The target is the bacterial chaperone TorD, which takes part in maturation of the molybdoenzyme TorA.

Target sequence: MLAVVPRVLGSLFYYPPHSVPALSAQQDLPSLAEYFSWANPVQIHTLCQALPEPQLEQFSLLFEGIGEMPAPPWGSVYLDPEQIVMGESTLAYRQFLQQHSIEVQLANHEPEDQFGLMLLALAHFLEQEQDSAALALLTDHLLPWADQYLQQLKSACSETDFYYGLAIIAECFLTQLKAHASDKSSFSHEGIVTEC

Starting minibinder sequence: MSYDLRKVKYVLENIETEEQLNIFLERLRRYLRHLMRKDKEELKEKMKIYVDALREFGYDVDEEILFRFVKSDDLSIIKKKQ

A model of the two together, with the target as the first chain:
């Protein structure tokens, strides 16, 4: 099921590593290569098996938003001319979520365009079999900035960090999704759609 | 204003419950503890910035109180002026 990948990745980019959702996602990592048509599933399997333990201090520095961040995980930082949090692209994305009846109630008041949180929203649409909403999120709101973000994230991490390997996995996932999004007939919550 | 301070002020502006405050305070303490271990000059600079931000939103704090908060497990050290 396609939704498993963004559910696992989104949980790991959004929740602290010892939280219940992040621990559950870590348990699913070894089988992540099974849930999607990866370009190189052996590479994904190897990467997932080799990931070290995630560290709370590293998570905090990369994602929690206190202090200067080497790779800020919000879309408007990359999309808006002023490179600011809560810019016009954040408001457009919030409006998109509202149009699809998504009410975001976060105890931490995280902006909706946080990378992990957007992956969780993608997983939600796929789990609800809302393929056109999932495609719109991907093409209009996530993919326009994800490549630049993931490059900056990798540059901010040691090659031995959990989040470096996670960024590679996310990059591989989104590259393949981008290819499927270009072929509308193949994008589905079920994965590859073949038809006569 | 830096994107991190803009995000911090957005969160502070929207805190309505003690749970929301505690999540923010845990994150703030984690970051400042990291600086205490790794970069004491940056800690000095950030303490001033976050004291000012907290005061802007009505919290009864100065640098001494914030430093005590960083060393403590008691989140209630930071609270709004009554």
């Amino acid at each position: 099921m396609l939704a498993v990948v963004p559910r696992v990745l989104g949980s790991l980019f959004y929740y602290p590593p010892h939280s219940v959702p992040a621990l559950s996602a870590q348990q699913d990592l070894p089988s992540l290569a099974e849930y999607f048509s990866w370009a190189n599933p052996v590479q994904i399997h190897t990467l997932c098996q080799a990931l070290p333990e995630p560290q709370l201090e590293q998570f905090s520095l990369l994602f929690e938003g206190i202090g200067e961040m080497p790779a800020p995980p919000w879309g408007s930082v990359y999309l808006d001319p002023e490179q600011i949090v809560m810019g016009e692209s954040t408001l457009a994305y919030r409006q998109f979520l509202q149009q699809h009846s998504i009410e975001v109630q976060l105890a931490n008041h995280e902006p909706e365009d946080q990378f992990g949180l957007m992956l969780l929203a993608l997983a939600h649409f796929l789990e609800q079999e809302q393929d056109s909403a999932a495609l719109a999120l991907l093409t209009d709101h996530l993919l326009p900035w994800a490549d630049q973000y993931l490059q900056q994230l990798k540059s901010a991490c040691s090659e031995t960090d959990f989040y470096y390997g996670l960024a590679i996995i996310a990059e591989c996932f989104l590259t393949q999704l981008k290819a499927h999004a270009s072929d509308k007939s193949s994008f589905s919550h079920e994965g590859i759609v073949t038809e006569c | 204003m830096s994107y991190d301070l803009r995000k911090v002020k957005y969160v502070l502006e929207n805190i309505e419950t003690e749970e929301q405050l505690n999540i923010f305070l845990e994150r703030l303490r984690r970051y400042l503890r990291h600086l205490m271990r790794k970069d004491k000059e940056e800690l000095k600079e950030k303490m001033k910035i976050y004291v000012d931000a907290l005061r802007e939103f009505g919290y009864d704090v100065d640098e001494e109180i914030l430093f005590r908060f960083v060393k403590s497990d008691d989140l209630s050290i930071i609270k709004k002026k009554q």

All structures and binding effects here are model predictions, so experiments might show something different.

Would mutating Arg27 to Trp, in the binder's second helix, change its binding compared with the starting design?

Result: Yes, predicted binding is far weaker. Arg27 forms salt bridges with target Glu64 and Glu110 and touches Asn108. The variant cannot be placed reliably on the target, perhaps because a bulky ring fits this polar site poorly.

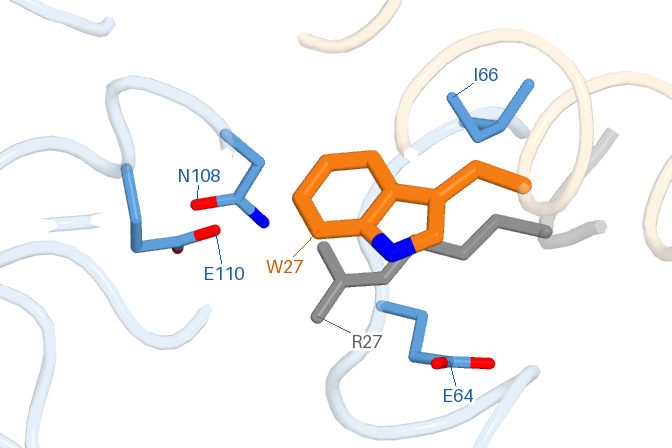
Arg27 to Trp, with the old side chain gray, the new one orange, and target Glu64, Ile66, Asn108 and Glu110 blue. Each close-up shows one of several predicted models, with close polar atoms joined by dashes; the discussion ignores those that don't recur across predictions.

Is the Tyr31 to Asn variant, also in the second helix, better, worse or the same for binding?

Result: Far worse, by prediction. Tyr31 rests against target Leu61, Ile66 and Gly67, and with Asn no dependable bound arrangement emerges. A small polar side chain probably cannot cover this hydrophobic patch.

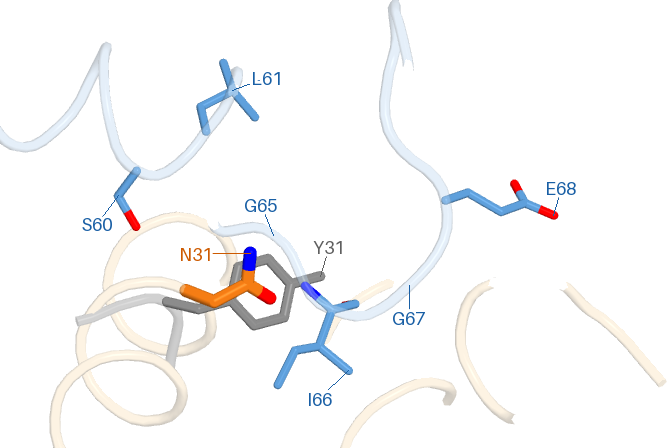
Tyr31 to Asn, near target Leu61, Ile66 and Gly67.

How does mutating binder Arg27 to His affect recognition of the target?

Result: Predicted recognition suffers greatly, and the binder's position is again uncertain. Like Trp, His puts a rigid ring where a flexible chain lay along target Glu64, so shape may be the problem.

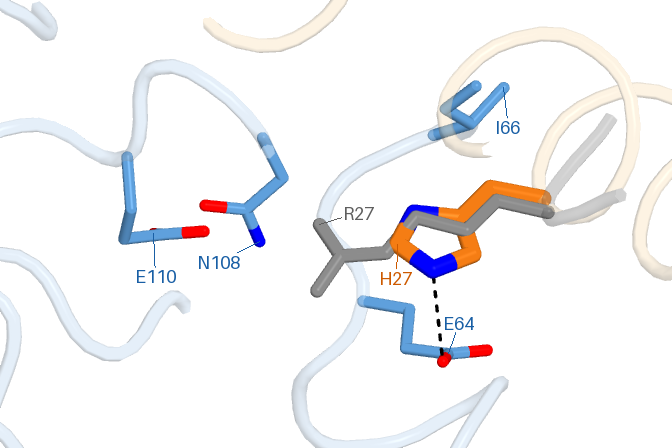
Arg27 to His, near target Glu64, Asn108 and Glu110.

Does Tyr50 to Ala, in the third helix, reduce the binder's hold?

Result: No, the modelled hold is about the same. Tyr50 lies against target Ile66 and hydrogen bonds to the Gly67 backbone, whereas Ala hardly reaches Ile66. Other contacts shift, and a new hydrogen bond from binder Lys46 to the target's Ile66 backbone may compensate. Tyr50 stays.

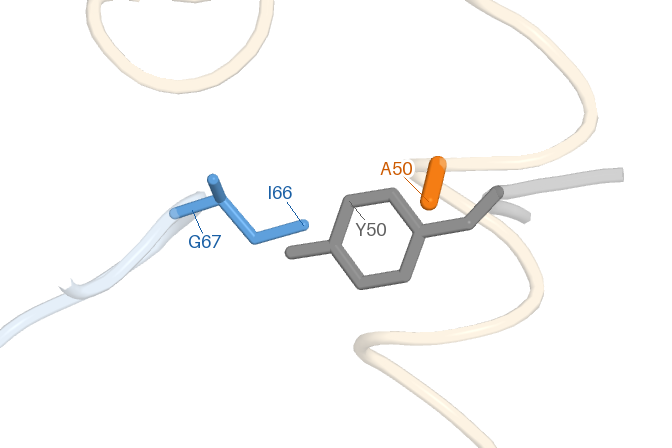
Tyr50 to Ala, near target Ile66 and Gly67.

Is the interaction likely to be reinforced by Lys38 to Thr, in the binder's second helix?

Result: No, it is predicted to remain much as it is. Neither side chain makes lasting contact with the target, and the mutation is not kept.

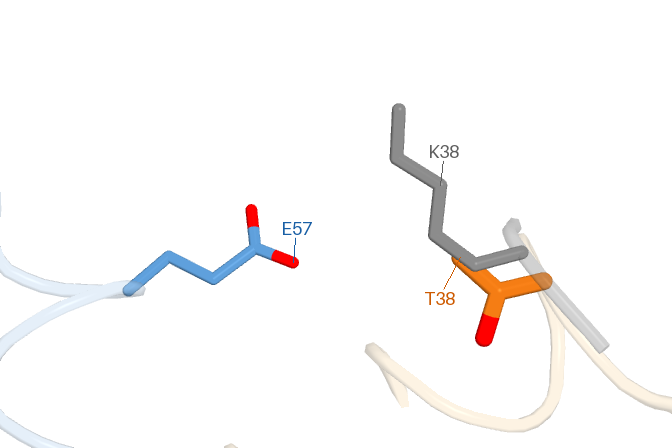
Lys38 to Thr, with target Glu57.

Would Gln20 to Asp, in the binder's second helix, tighten or loosen the grip?

Result: Neither, by prediction. Asp preserves the contact with target Ala107 and the hydrogen bond to His109, although the shorter side chain no longer lies against that histidine. Gln20 stays.

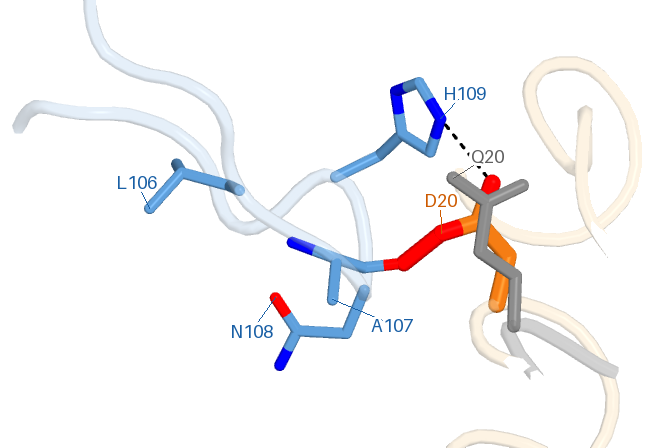
Gln20 to Asp, near target Ala107 and His109.

Would Tyr10 to Met, in the first helix, make the binder bind any differently?

Result: Yes, it is predicted to bind more weakly. Tyr10 touches target Met86 and His109, while Met retains only Met86. Losing the ring's contact with the histidine is a plausible cause, and binder Glu42 also comes near the like-charged target Glu68. The starting design remains the best so far.

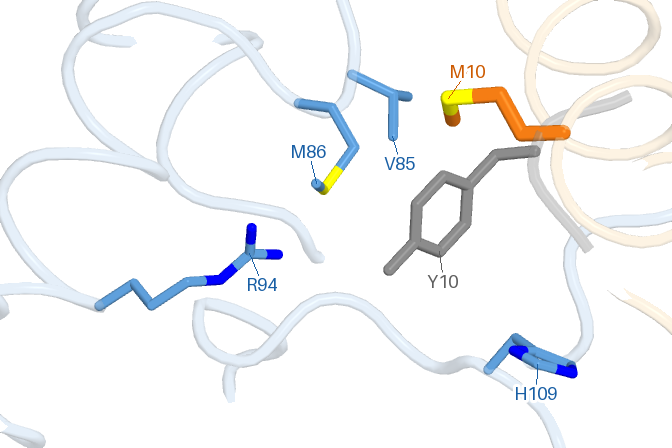
Tyr10 to Met, near target Met86, Arg94 and His109.

Is the Asp4 to Tyr variant, in the first helix, better, worse or the same as the best design so far?

Result: Better in predicted binding, and Tyr4 is carried forward. Asp4 touches target Gly67 and Glu68 and hydrogen bonds to the Glu68 backbone. Tyr gives up that bond but extends the packing to Ile66. Covering this hydrophobic residue and removing a negative charge beside Glu68 probably both help. Binder Val11 and Arg27 also gain contact with target His109 and Ile66, respectively.

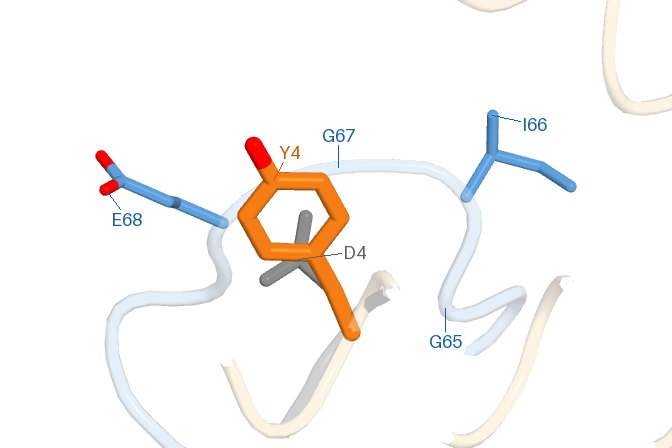
Asp4 to Tyr, near target Ile66, Gly67 and Glu68.

What does Leu54 to Met, in the binder's third helix, do to recognition?

Result: Computed recognition looks essentially the same. Neither hydrophobic side chain consistently reaches the target, and Leu54 stays.

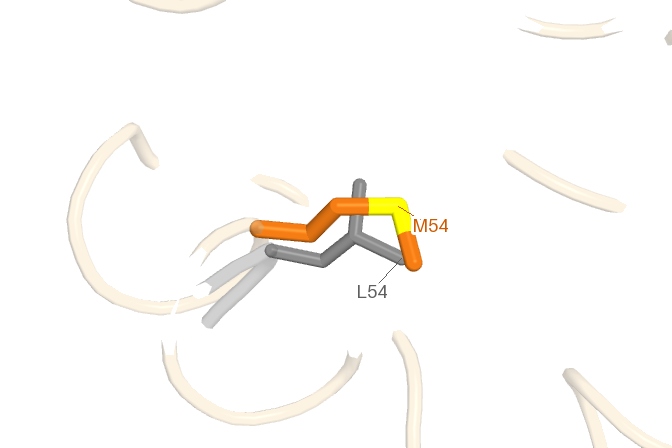
Leu54 to Met, with no target residue close enough to draw.

Does Arg37 to Lys, in the second helix, weaken the binder's hold?

Result: No, the predicted hold is essentially unaffected. Lys keeps the salt bridge with target Glu57, suggesting that either positive side chain serves. Arg37 is retained.

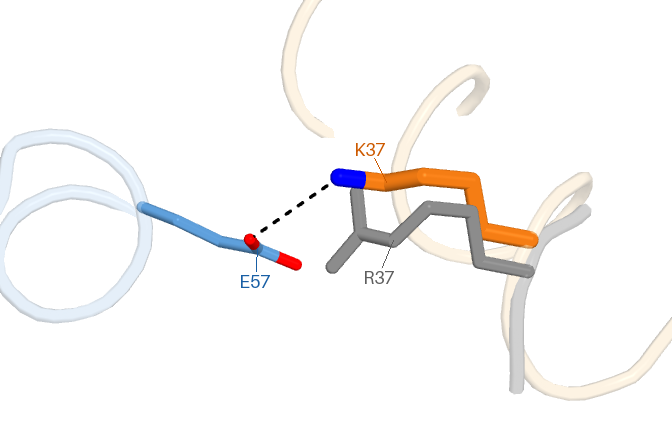
Arg37 to Lys, near target Glu57.

Is Ile15 to Thr, in the loop after the binder's first helix, likely to reinforce the interaction?

Result: No, little change is expected. Both side chains only graze target His109. A hydrogen bond appears between binder Tyr10 and target Arg94 without evident benefit, and the mutation is dropped.

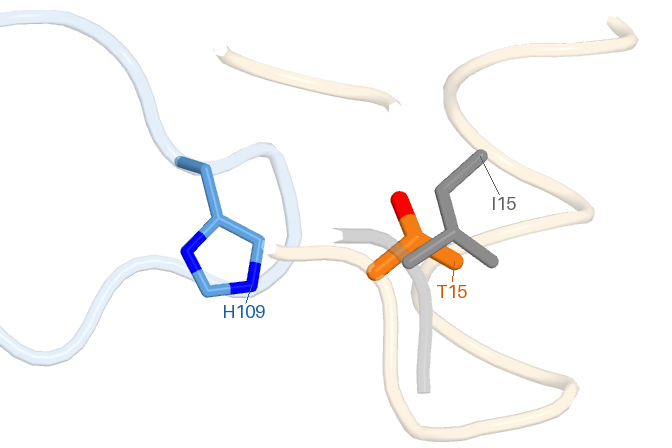
Ile15 to Thr, near target His109.

Would binder Gln20 to Trp tighten or loosen the grip?

Result: Neither, as modelled. Trp still touches target Ala107 and His109 and adds a hydrogen bond to the Ala107 backbone. Among other shifts, the backbone of binder Asn14 loses its hydrogen bond to His109, which may cancel the gain. Gln20 stays.

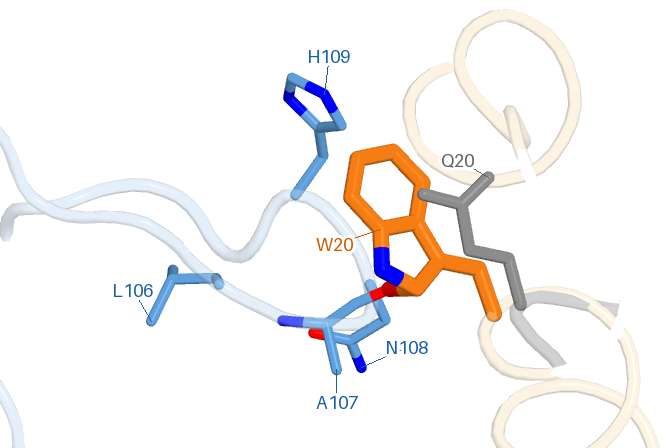
Gln20 to Trp, near target Ala107 and His109.

Would His34 to Arg, in the binder's second helix, alter binding?

Result: No, predicted binding is essentially no different. His34 touches target Glu57 and Leu61 and hydrogen bonds to Glu57. Arg keeps the Leu61 contact and bonds to Ser60 instead, while binder Tyr31 slips off Leu61. The exchange appears roughly even and is not adopted.

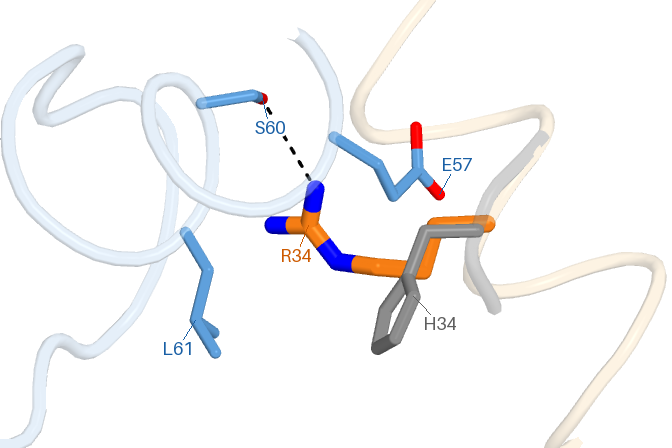
His34 to Arg, near target Glu57, Ser60 and Leu61.

Is the Gln20 to Glu variant better, worse or the same as the best design so far?

Result: Better, by prediction, so Glu20 joins Tyr4. In the Tyr4 design, Gln20 touches target Ala107 and His109 but lacks its original hydrogen bond to His109. Glu keeps the packing and restores the bond. Its carboxylate is a good acceptor, and its length may let it both bond to and lie against the histidine, which Asp does not manage.

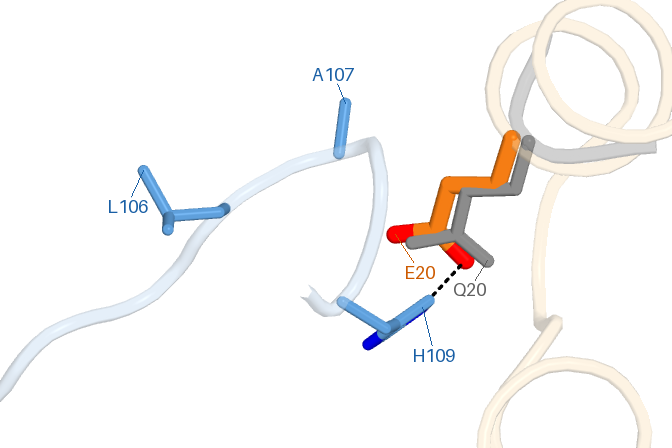
Gln20 to Glu, near target Leu106, Ala107 and His109.

How is recognition affected by Phe57 to Tyr, in the binder's third helix?

Result: Predicted recognition is about the same. The ring has no stable target contact with or without the added hydroxyl, and Phe57 stays.

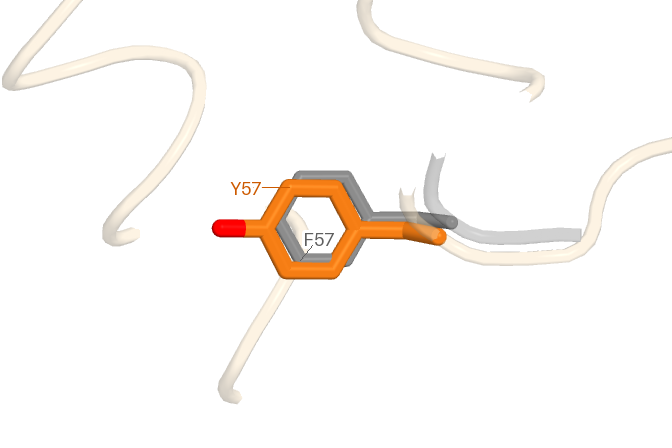
Phe57 to Tyr, with no target residue near enough to show.

Does Tyr3 to Asn, in the first helix, reduce the binder's hold?

Result: No, the predicted hold becomes firmer, and Asn3 is carried forward. Tyr3 lies against target Pro72, Trp74 and Val85 and hydrogen bonds to the Met69 backbone. Asn instead bonds to the backbones of target Gln83 and Val85 and touches Ile84 and Val85, while binder Arg6 also settles against Val85. A short amide that both donates and accepts hydrogen bonds seems well suited to this loop backbone.

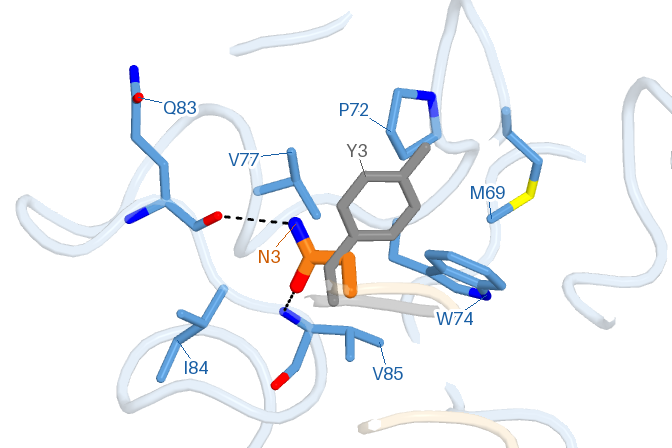
Tyr3 to Asn, near target Met69, Trp74, Gln83, Ile84 and Val85.

Is the interaction likely to be reinforced by binder Arg27 to Glu?

Result: No, it is predicted to stay about the same, and Arg27 is retained. Glu loses the salt bridges with target Glu64 and Glu110 and puts a like charge beside Glu64, yet still lies against Glu64 and Ile66. The contacts do not fully explain this tolerance. A flexible chain may matter more than charge, although the Trp and His variants come from the starting design, which may be less forgiving.

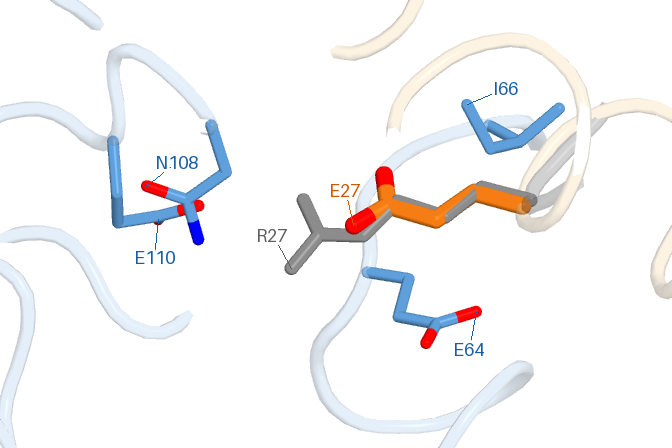
Arg27 to Glu, near target Glu64, Ile66 and Glu110.

Would binder Tyr4 to Leu tighten or loosen the grip?

Result: It is predicted to loosen it, so Tyr4 stays. Both side chains touch target Ile66, Gly67 and Glu68, so the contacts alone do not explain the loss. A broad, flat ring may cover this loop better than a branched chain.

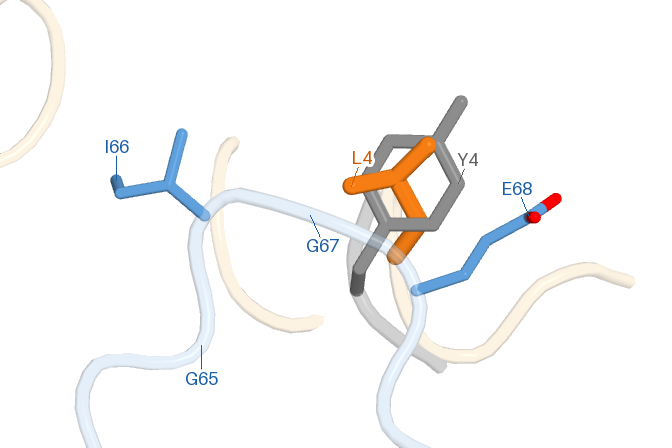
Tyr4 to Leu, near target Ile66, Gly67 and Glu68.

The best design overall combines Tyr3 to Asn, Asp4 to Tyr and Gln20 to Glu. It is predicted to bind far better than the starting design, and its interface is modelled with confidence.

Final sequence: MSNYLRKVKYVLENIETEEELNIFLERLRRYLRHLMRKDKEELKEKMKIYVDALREFGYDVDEEILFRFVKSDDLSIIKKKQ

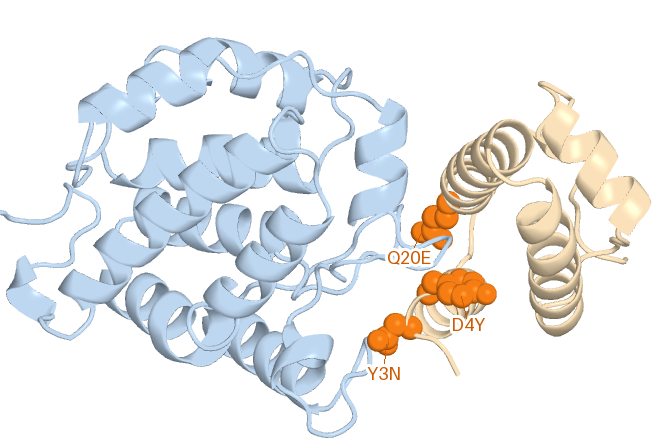
The final complex, with the target pale blue, the binder pale orange and the mutated side chains as orange spheres.

The predictions favor a binder whose first two helices engage the target's loops around Ile66, Val85 and His109. Aromatic side chains seem to carry much of this interface: binder Tyr4 and Tyr31 cover target Ile66 and Gly67, and Tyr10 spans target Met86 and His109. Polar groups of suitable reach complement them, with a short amide at binder position 3 bonding to the target backbone and Glu at position 20 bonding to His109. Position 27 appears to need a flexible side chain, with Arg and Glu performing alike in the improved design.

The predictions argue against Trp or His at binder position 27, Asn at 31, Met at 10, and Asp or Leu at 4. The mutations tried at contacting positions 34, 37 and 50 make little computed difference, as do those at 15, 38, 54 and 57, which scarcely reach the target.